# Mutating a minibinder for a 2'-5' RNA ligase family protein

Our target was a 2'-5' RNA ligase family protein from Maritalea.

Target sequence: MGSAVSLVARNKSARAITHLWQEVSGFETSPSMPTLNYPPHFTFAMFEHVTGAQLKRQLNEVFKRTKPVRVTFDKIKFFDVEPMVVWAAPVQVPRLLALHHEIHGQVDAAKCRANYLPGKWHPHCTLATQIDPANREAVLRYINAEIGEFDVIFNSIEIIEFSPIEVIKQWRLDL

Starting binder: MSEPKSMFDLFMEALSKAKSPEEEAEVLGYFMRRIKDASPRDRQEMIFFASDFGMSPEDAARLERQ

Predicted complex (target, then binder):
């Protein structure tokens, strides 16, 4: 049983990412991110033995005062694994890292998956998780094309529990 | 605990046992190649975790240069 903390784009600016989801899904063995029924997001922490209720108690005071994060994207990158994972790379990371630091000041690091710990975490906004190997050259040409700059406003912080996926608490970060 | 484990449960168990970014990538690859055999619920959960395939900035930079 697992839980996660995600920064989420629940507004029209998310369309820039969901448009990319649709384009990149054509290179996949079957669509991944479009089938998720969850908006574009960054996952800041993942736990195997912490309940959503416990995370809500630990993080409520931080998230009540947290402001939306505007993230500029100008590149698509990938992790060269099989299947290849494709993601949109943020230009600005300091605000994401500052929020990450705040979150990890309130939670039990011993219960968090190691790649989400301070010093280990690499923020990325995933576009595809299952690129068909036959499309490797085509997707690399797509990735290397200029995509221009675009901004996405991440205006919601959410606690999710797994099995099934359920949003336990949502803080809307309006300014 | 007498019930059969779902494909998502097997995926999470395998991830918890991985001790390196390379082992995590092997687990991810194994389960993603079998994703069409998973239930619709298991597919969504597996995709969510695969989208969070994380690694250190050093490991990410190494893999990005390939």
């Amino acid at each position: 049983m697992g839980s996660a903390v995600s920064l989420v784009a629940r507004n029209k600016s998310a369309r820039a990412i969901t448009h990319l989801w649709q384009e990149v899904s054509g290179f996949e063995t079957s669509p991944s991110m479009p089938t998720l029924n969850y908006p574009p997001h960054f996952t800041f922490a993942m736990f195997e033995h912490v309940t959503g209720a416990q995370l809500k108690r630990q993080l409520n005071e931080v998230f009540k005062r947290t402001k939306p994060v505007r993230v500029t994207f100008d590149k698509i990158k990938f992790f060269d694994v099989e299947p290849m994972v494709v993601w949109a790379a943020p230009v600005q990371v300091p605000r994401l890292l500052a929020l990450h630091h705040e979150i990890h000041g309130q939670v039990d690091a011993a219960k968090c998956r190691a790649n989400y710990l301070p010093g280990k975490w690499h923020p990325h906004c995933t576009l595809a998780t299952q690129i068909d190997p036959a499309n490797r050259e085509a997707v690399l040409r797509y990735i290397n094309a200029e995509i221009g700059e675009f901004d996405v406003i991440f205006n919601s912080i959410e606690i999710i529990e797994f099995s099934p996926i359920e949003v336990i608490k949502q803080w809307r970060l309006d300014l | 605990m007498s019930e059969p484990k779902s494909m998502f449960d097997l995926f999470m168990e395998a991830l918890s046992k991985a001790k390196s970014p390379e082992e995590e990538a092997e687990v991810l690859g194994y389960f993603m190649r079998r994703i069409k055999d998973a239930s619709p619920r298991d597919r969504q959960e597996m995709i969510f975790f695969a989208s969070d395939f994380g690694m250190s900035p050093e490991d990410a930079a190494r893999l990005e240069r390939q």

Every structure and outcome we will discuss was predicted by computer, with no experimental check.

## Candidate 1

We began with F48S + A50N + D52G + F53M. The binder's Phe48, on helix 3, lay against a largely hydrophobic target patch including Leu36, Tyr38 and Ile160. Ala50, Asp52 and Phe53 contacted target Thr129, Thr43 and Phe79, respectively.

Predicted affinity decreased, and no reliable binding pose emerged. Losing aromatic bulk may have contributed.

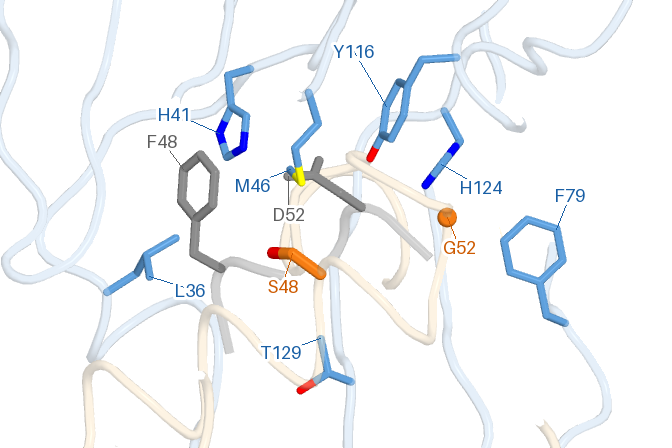
F48S and D52G overlaid on the earlier pose near target Leu36 and Met46, with old side chains gray, new ones orange and target residues blue. Dashes in these pictures mark polar contacts in a single prediction; the description keeps to bonds found in a majority of the models.

## Candidate 2

Next came M12I + R41F + A50P + D52N. Met12 grazed target Glu48 and Arg41 hydrogen-bonded to target Ser163, while Ala50 and Asp52 met their target threonines.

This set was predicted to weaken binding, and its placement was uncertain. Proline may have distorted helix 3.

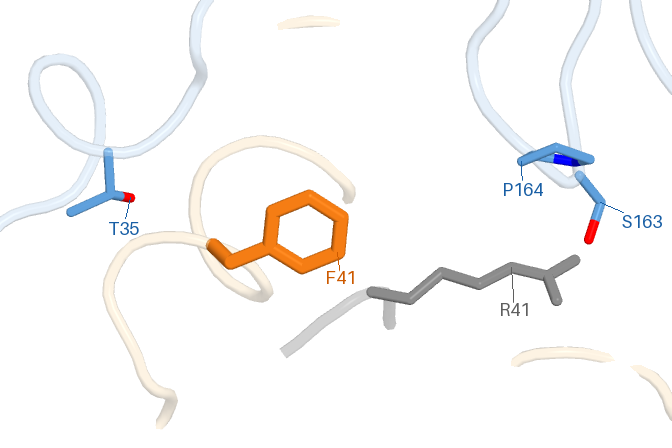
R41F overlaid on the earlier pose near target Ser163 and Pro164.

## Candidate 3

F49M + M55E + L63I + E64L altered the binder's later residues. Phe49 rested on target Met46 and Phe162, and Met55 on target Phe79. Leu63 brushed target Asp80, and Glu64 paired with target Lys77.

Predicted affinity fell, leaving no dependable pose. Sacrificing both hydrophobic packing and a salt bridge was a plausible cause.

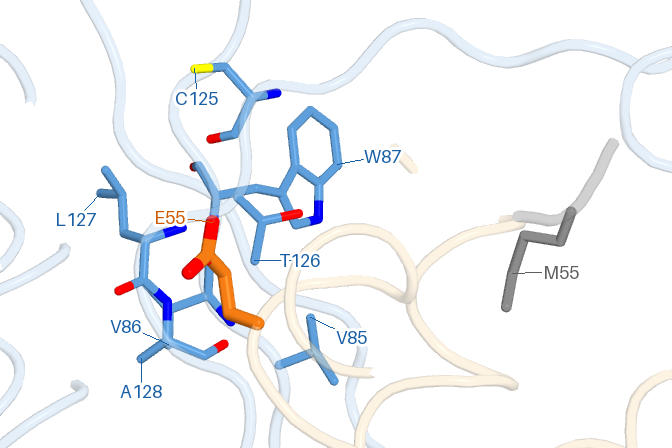
M55E overlaid on the earlier pose, with target Val85 and Trp87.

## Candidate 4

M32I + F48L + L63M + Q66R brought us back to Phe48 and its patch. Met32 touched target Pro83, while Leu63 and Gln66 skimmed target Asp80.

Binding was predicted to weaken, and the new contacts were unclear. Perhaps leucine, although hydrophobic, could not cover the ring's surface.

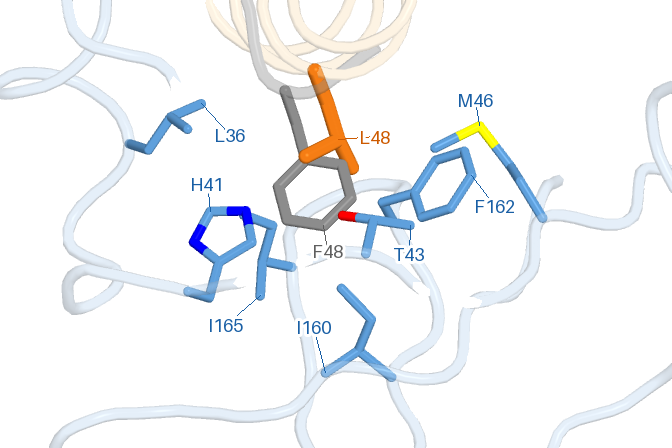
F48L beside target Leu36, Ile160 and Phe162.

## Candidate 5

Q44R changed a helix 3 glutamine that hydrogen-bonded to the backbone of target Thr35.

Predicted affinity increased, and the mutation was kept. Arg44 bonded to the backbone of target Leu36 and leaned against target Leu36 and Ile165. Arginine's length probably let it reach a carbonyl while laying its carbon chain along hydrophobic neighbors.

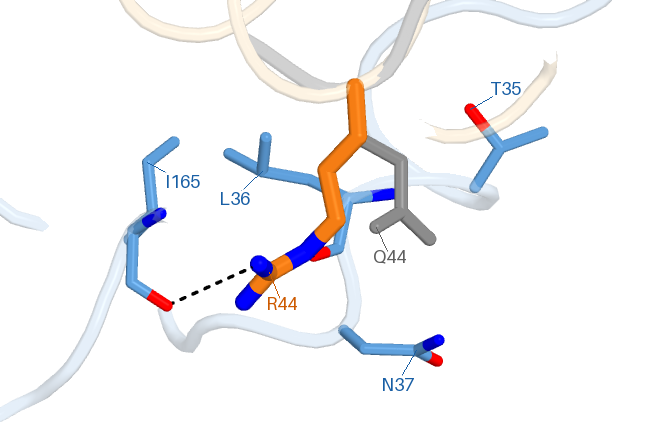
Q44R beside target Thr35, Leu36 and Ile165.

## Candidate 6

Over on helix 1, L15F replaced a leucine that scarcely reached target Arg113.

It was predicted to strengthen binding and joined Q44R in the best design so far. Phe15 now lay against that arginine, with a backbone hydrogen bond as well. The ring likely offered a broader surface for packing.

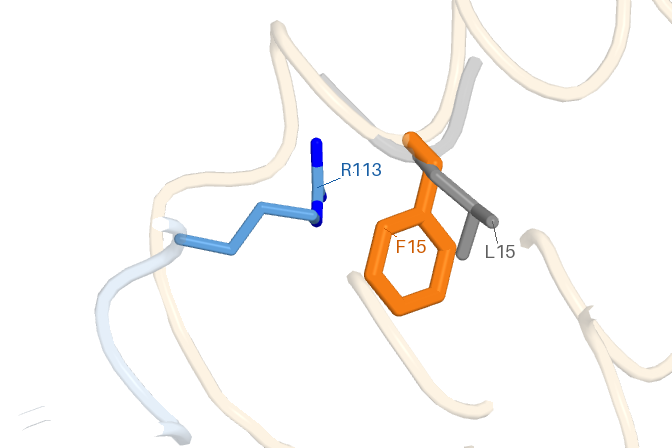
L15F beside target Arg113.

## Candidate 7

Then came L28M + E45D + A50P + D52E. Leu28 brushed target Val81, and Ala50 touched target Thr129. Glu45 hydrogen-bonded to target Ser163, and Asp52 to target His41 and Thr43.

Predicted affinity dropped sharply, without a trustworthy pose. Both acids kept their charge, so their altered reach or the helical proline could have been responsible.

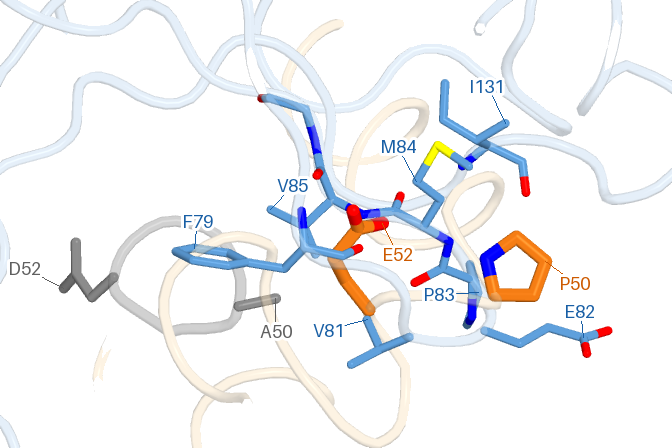
D52E and A50P overlaid on the earlier pose, with target Phe79, Pro83 and Val85.

## Candidate 8

S16G + R33F + E45H + A60F spanned all four helices. Arg33 bonded to the backbone of target Glu82, and Glu45 to target Ser163 and Ile165. Ser16 grazed target Arg113, and Ala60 had no steady partner.

Binding was predicted to weaken greatly. The pose was unresolved, so lost hydrogen bonds were only a possible explanation.

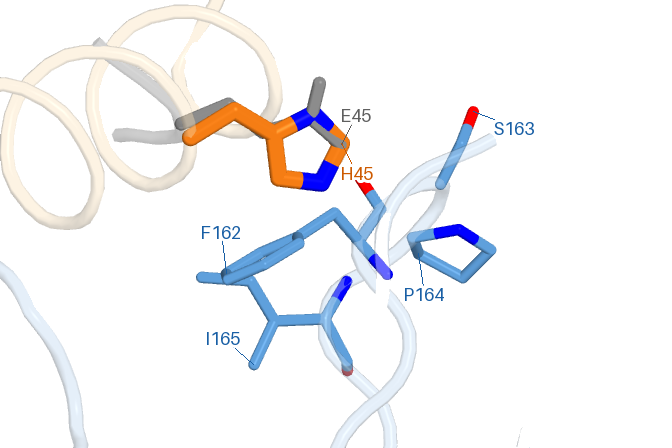
E45H beside target Ser163, Pro164 and Ile165.

## Candidate 9

F49D changed only the ring lying against target Met46 and Phe162.

We saw a large decrease in predicted affinity and no reliable pose. Aspartate probably removed valuable packing while bringing a charge to a nonpolar surface, where shedding its water would be costly.

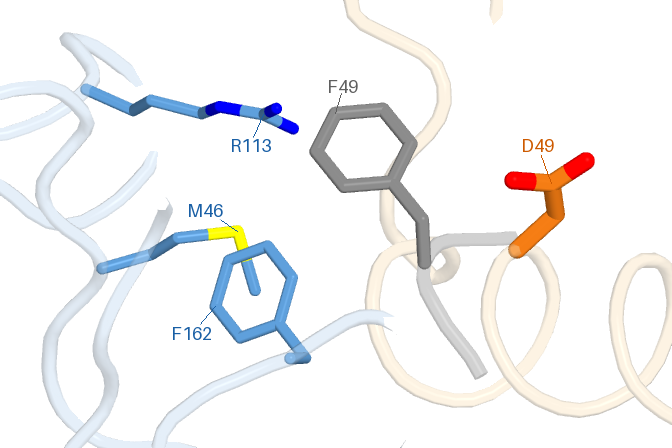
F49D beside target Met46 and Phe162.

## Candidate 10

E45R + I47R + F48H + S56D involved both Glu45's hydrogen bonds and Phe48's hydrophobic patch. Ile47 rested on target Ser32 and Leu36, and Ser56 skimmed target Lys120.

Predicted affinity fell steeply, and the binder could not be placed with confidence. Helix 3's contact face may have become too polar.

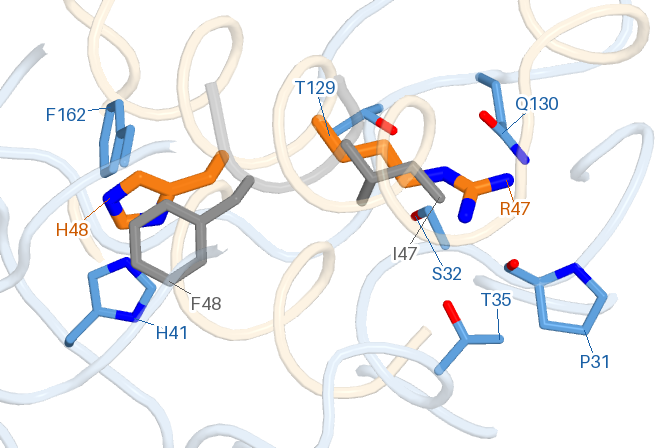
F48H and I47R overlaid on the earlier pose near target Ser32, His41 and Phe162.

## Candidate 11

Next was A50R + D52S + M55Y + R65G. Ala50 touched target Thr129, Asp52 bonded to target His41 and Thr43, and Met55 lay on target Phe79. Arg65 had no stable contact.

Together they were predicted to strengthen binding, and all four were carried forward. Arg50 and Ser52 retained the threonine contacts, while Gly65 brushed target Phe78. Tyr55 met target Phe79 and His124 and made a backbone hydrogen bond with target His122. Its broader aromatic packing may have helped, although no mutation was tested alone.

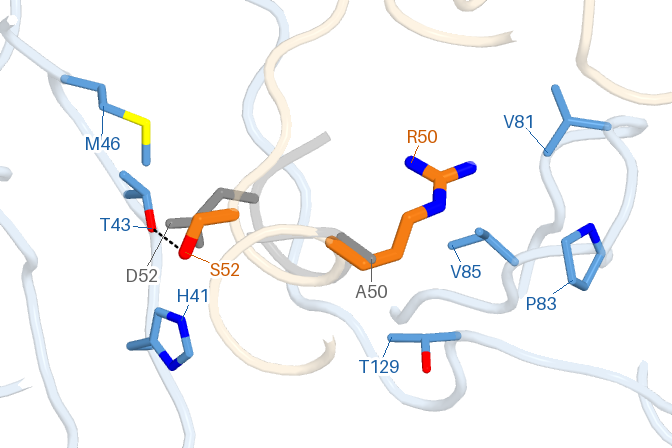
D52S and A50R beside target His41, Thr43 and Thr129.

## Candidate 12

I47F enlarged the side chain resting on target Ser32 and Leu36.

Predicted affinity was essentially unchanged, so isoleucine stayed. The ring traded target Leu36 for Gln130, which binder Met32 and Ile35 stopped packing against. Gains and losses seemingly canceled.

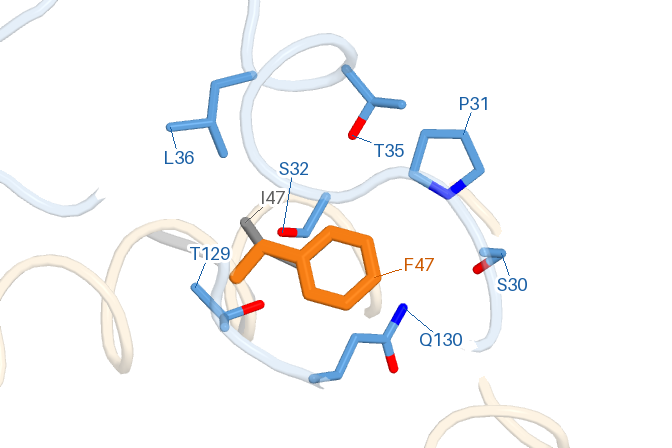
I47F beside target Ser32, Leu36 and Gln130.

## Candidate 13

M12E + A25I + E26A + I35L took us to helices 1 and 2. Met12 grazed target Glu48 and Ile35 lay against target Gln130, while Ala25 and Glu26 lacked steady partners.

Predicted affinity rose, making this the best design so far. Ile25 reached target Val81, a hydrophobic pairing that may explain part of the gain, since the other new residues made little or no contact. Elsewhere, binder Arg43 gained hydrogen bonds to target Ser30 and Pro31, and binder Gly65 a backbone bond with target Phe78.

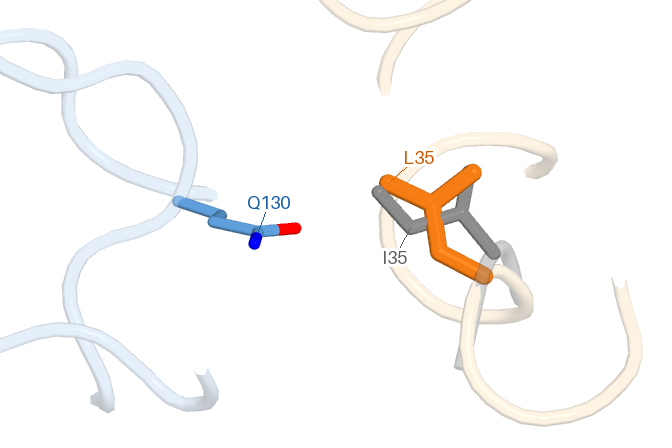
I35L beside target Gln130.

## Candidate 14

We then had M32W + R44K + F48Y + G65A. Met32 touched target Pro83 and Gln130, and Phe48 occupied its patch. Arg44 and Gly65 bonded to the target backbone at Leu36 and Phe78, respectively.

The combination was predicted to weaken binding substantially. Trp32 and Tyr48 gained hydrogen bonds to target Gln130 and Ser6, but Lys44 and Ala65 lost the backbone bonds, and binder Glu24 lost its salt bridge with target Arg113. The losses apparently outweighed the gains.

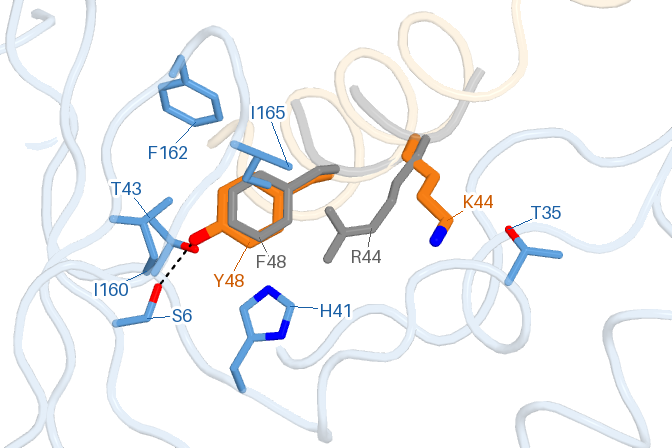
F48Y and R44K beside target Ser6, Thr35 and Ile165.

## Candidate 15

With L35Y + S51K + G54Y + L63V, two small residues became large. Ser51 sat against target Met33 and Thr126, and Gly54's backbone bonded to target Asn115 and Tyr116. Leu35 brushed target Gln130, and Leu63 covered target Phe79 and Val81.

Predicted affinity decreased dramatically, with no convincing pose. Crowding at binder positions 51 and 54 was a reasonable suspect.

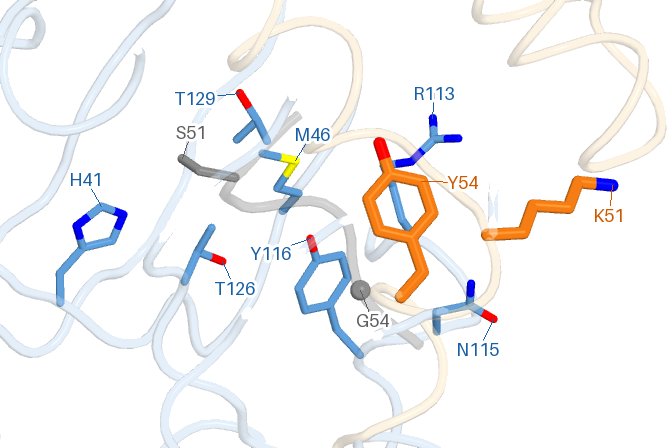
S51K and G54Y overlaid on the earlier pose near target Asn115, Tyr116 and Thr126.

## Candidate 16

I47G removed the side chain touching target Ser32 and Leu36.

Binding was predicted to weaken. Gly47 only grazed target Leu36, and binder Arg43 lost its bonds to target Ser30 and Pro31. Since phenylalanine had been tolerated, this position probably needed hydrophobic bulk, though glycine may also have loosened the helix.

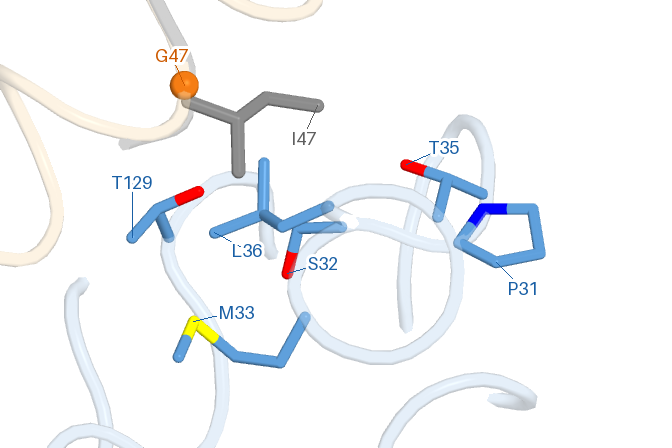
I47G beside target Ser32 and Leu36.

## What the predictions favored

Candidate 13 was the best overall, with far stronger predicted binding than the start. It carried M12E + L15F + A25I + E26A + I35L + Q44R + A50R + D52S + M55Y + R65G.

Final binder: MSEPKSMFDLFEEAFSKAKSPEEEIAVLGYFMRRLKDASPRDRREMIFFRSSFGYSPEDAARLEGQ

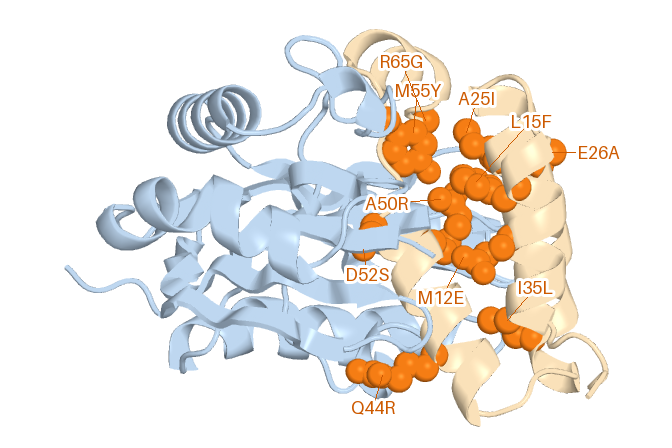
The final complex, with the target pale blue, the binder pale orange and mutated side chains as orange spheres.

So what did this target want? The predictions favored an interface built on binder helix 3. Single mutations supported arginine at 44, hydrophobic bulk at 47 and phenylalanine at 49, plus phenylalanine at 15 on helix 1.

Combined mutations gave less direct support for the binder's hydrophobic Phe48 and Ile25, hydrogen-bonding Glu45, aromatic Tyr55, and small residues at 51, 52, 54 and 65. The predictions argued against aspartate at 49 and glycine at 47 and, more tentatively, against proline in helix 3 or bulky side chains at 51 and 54.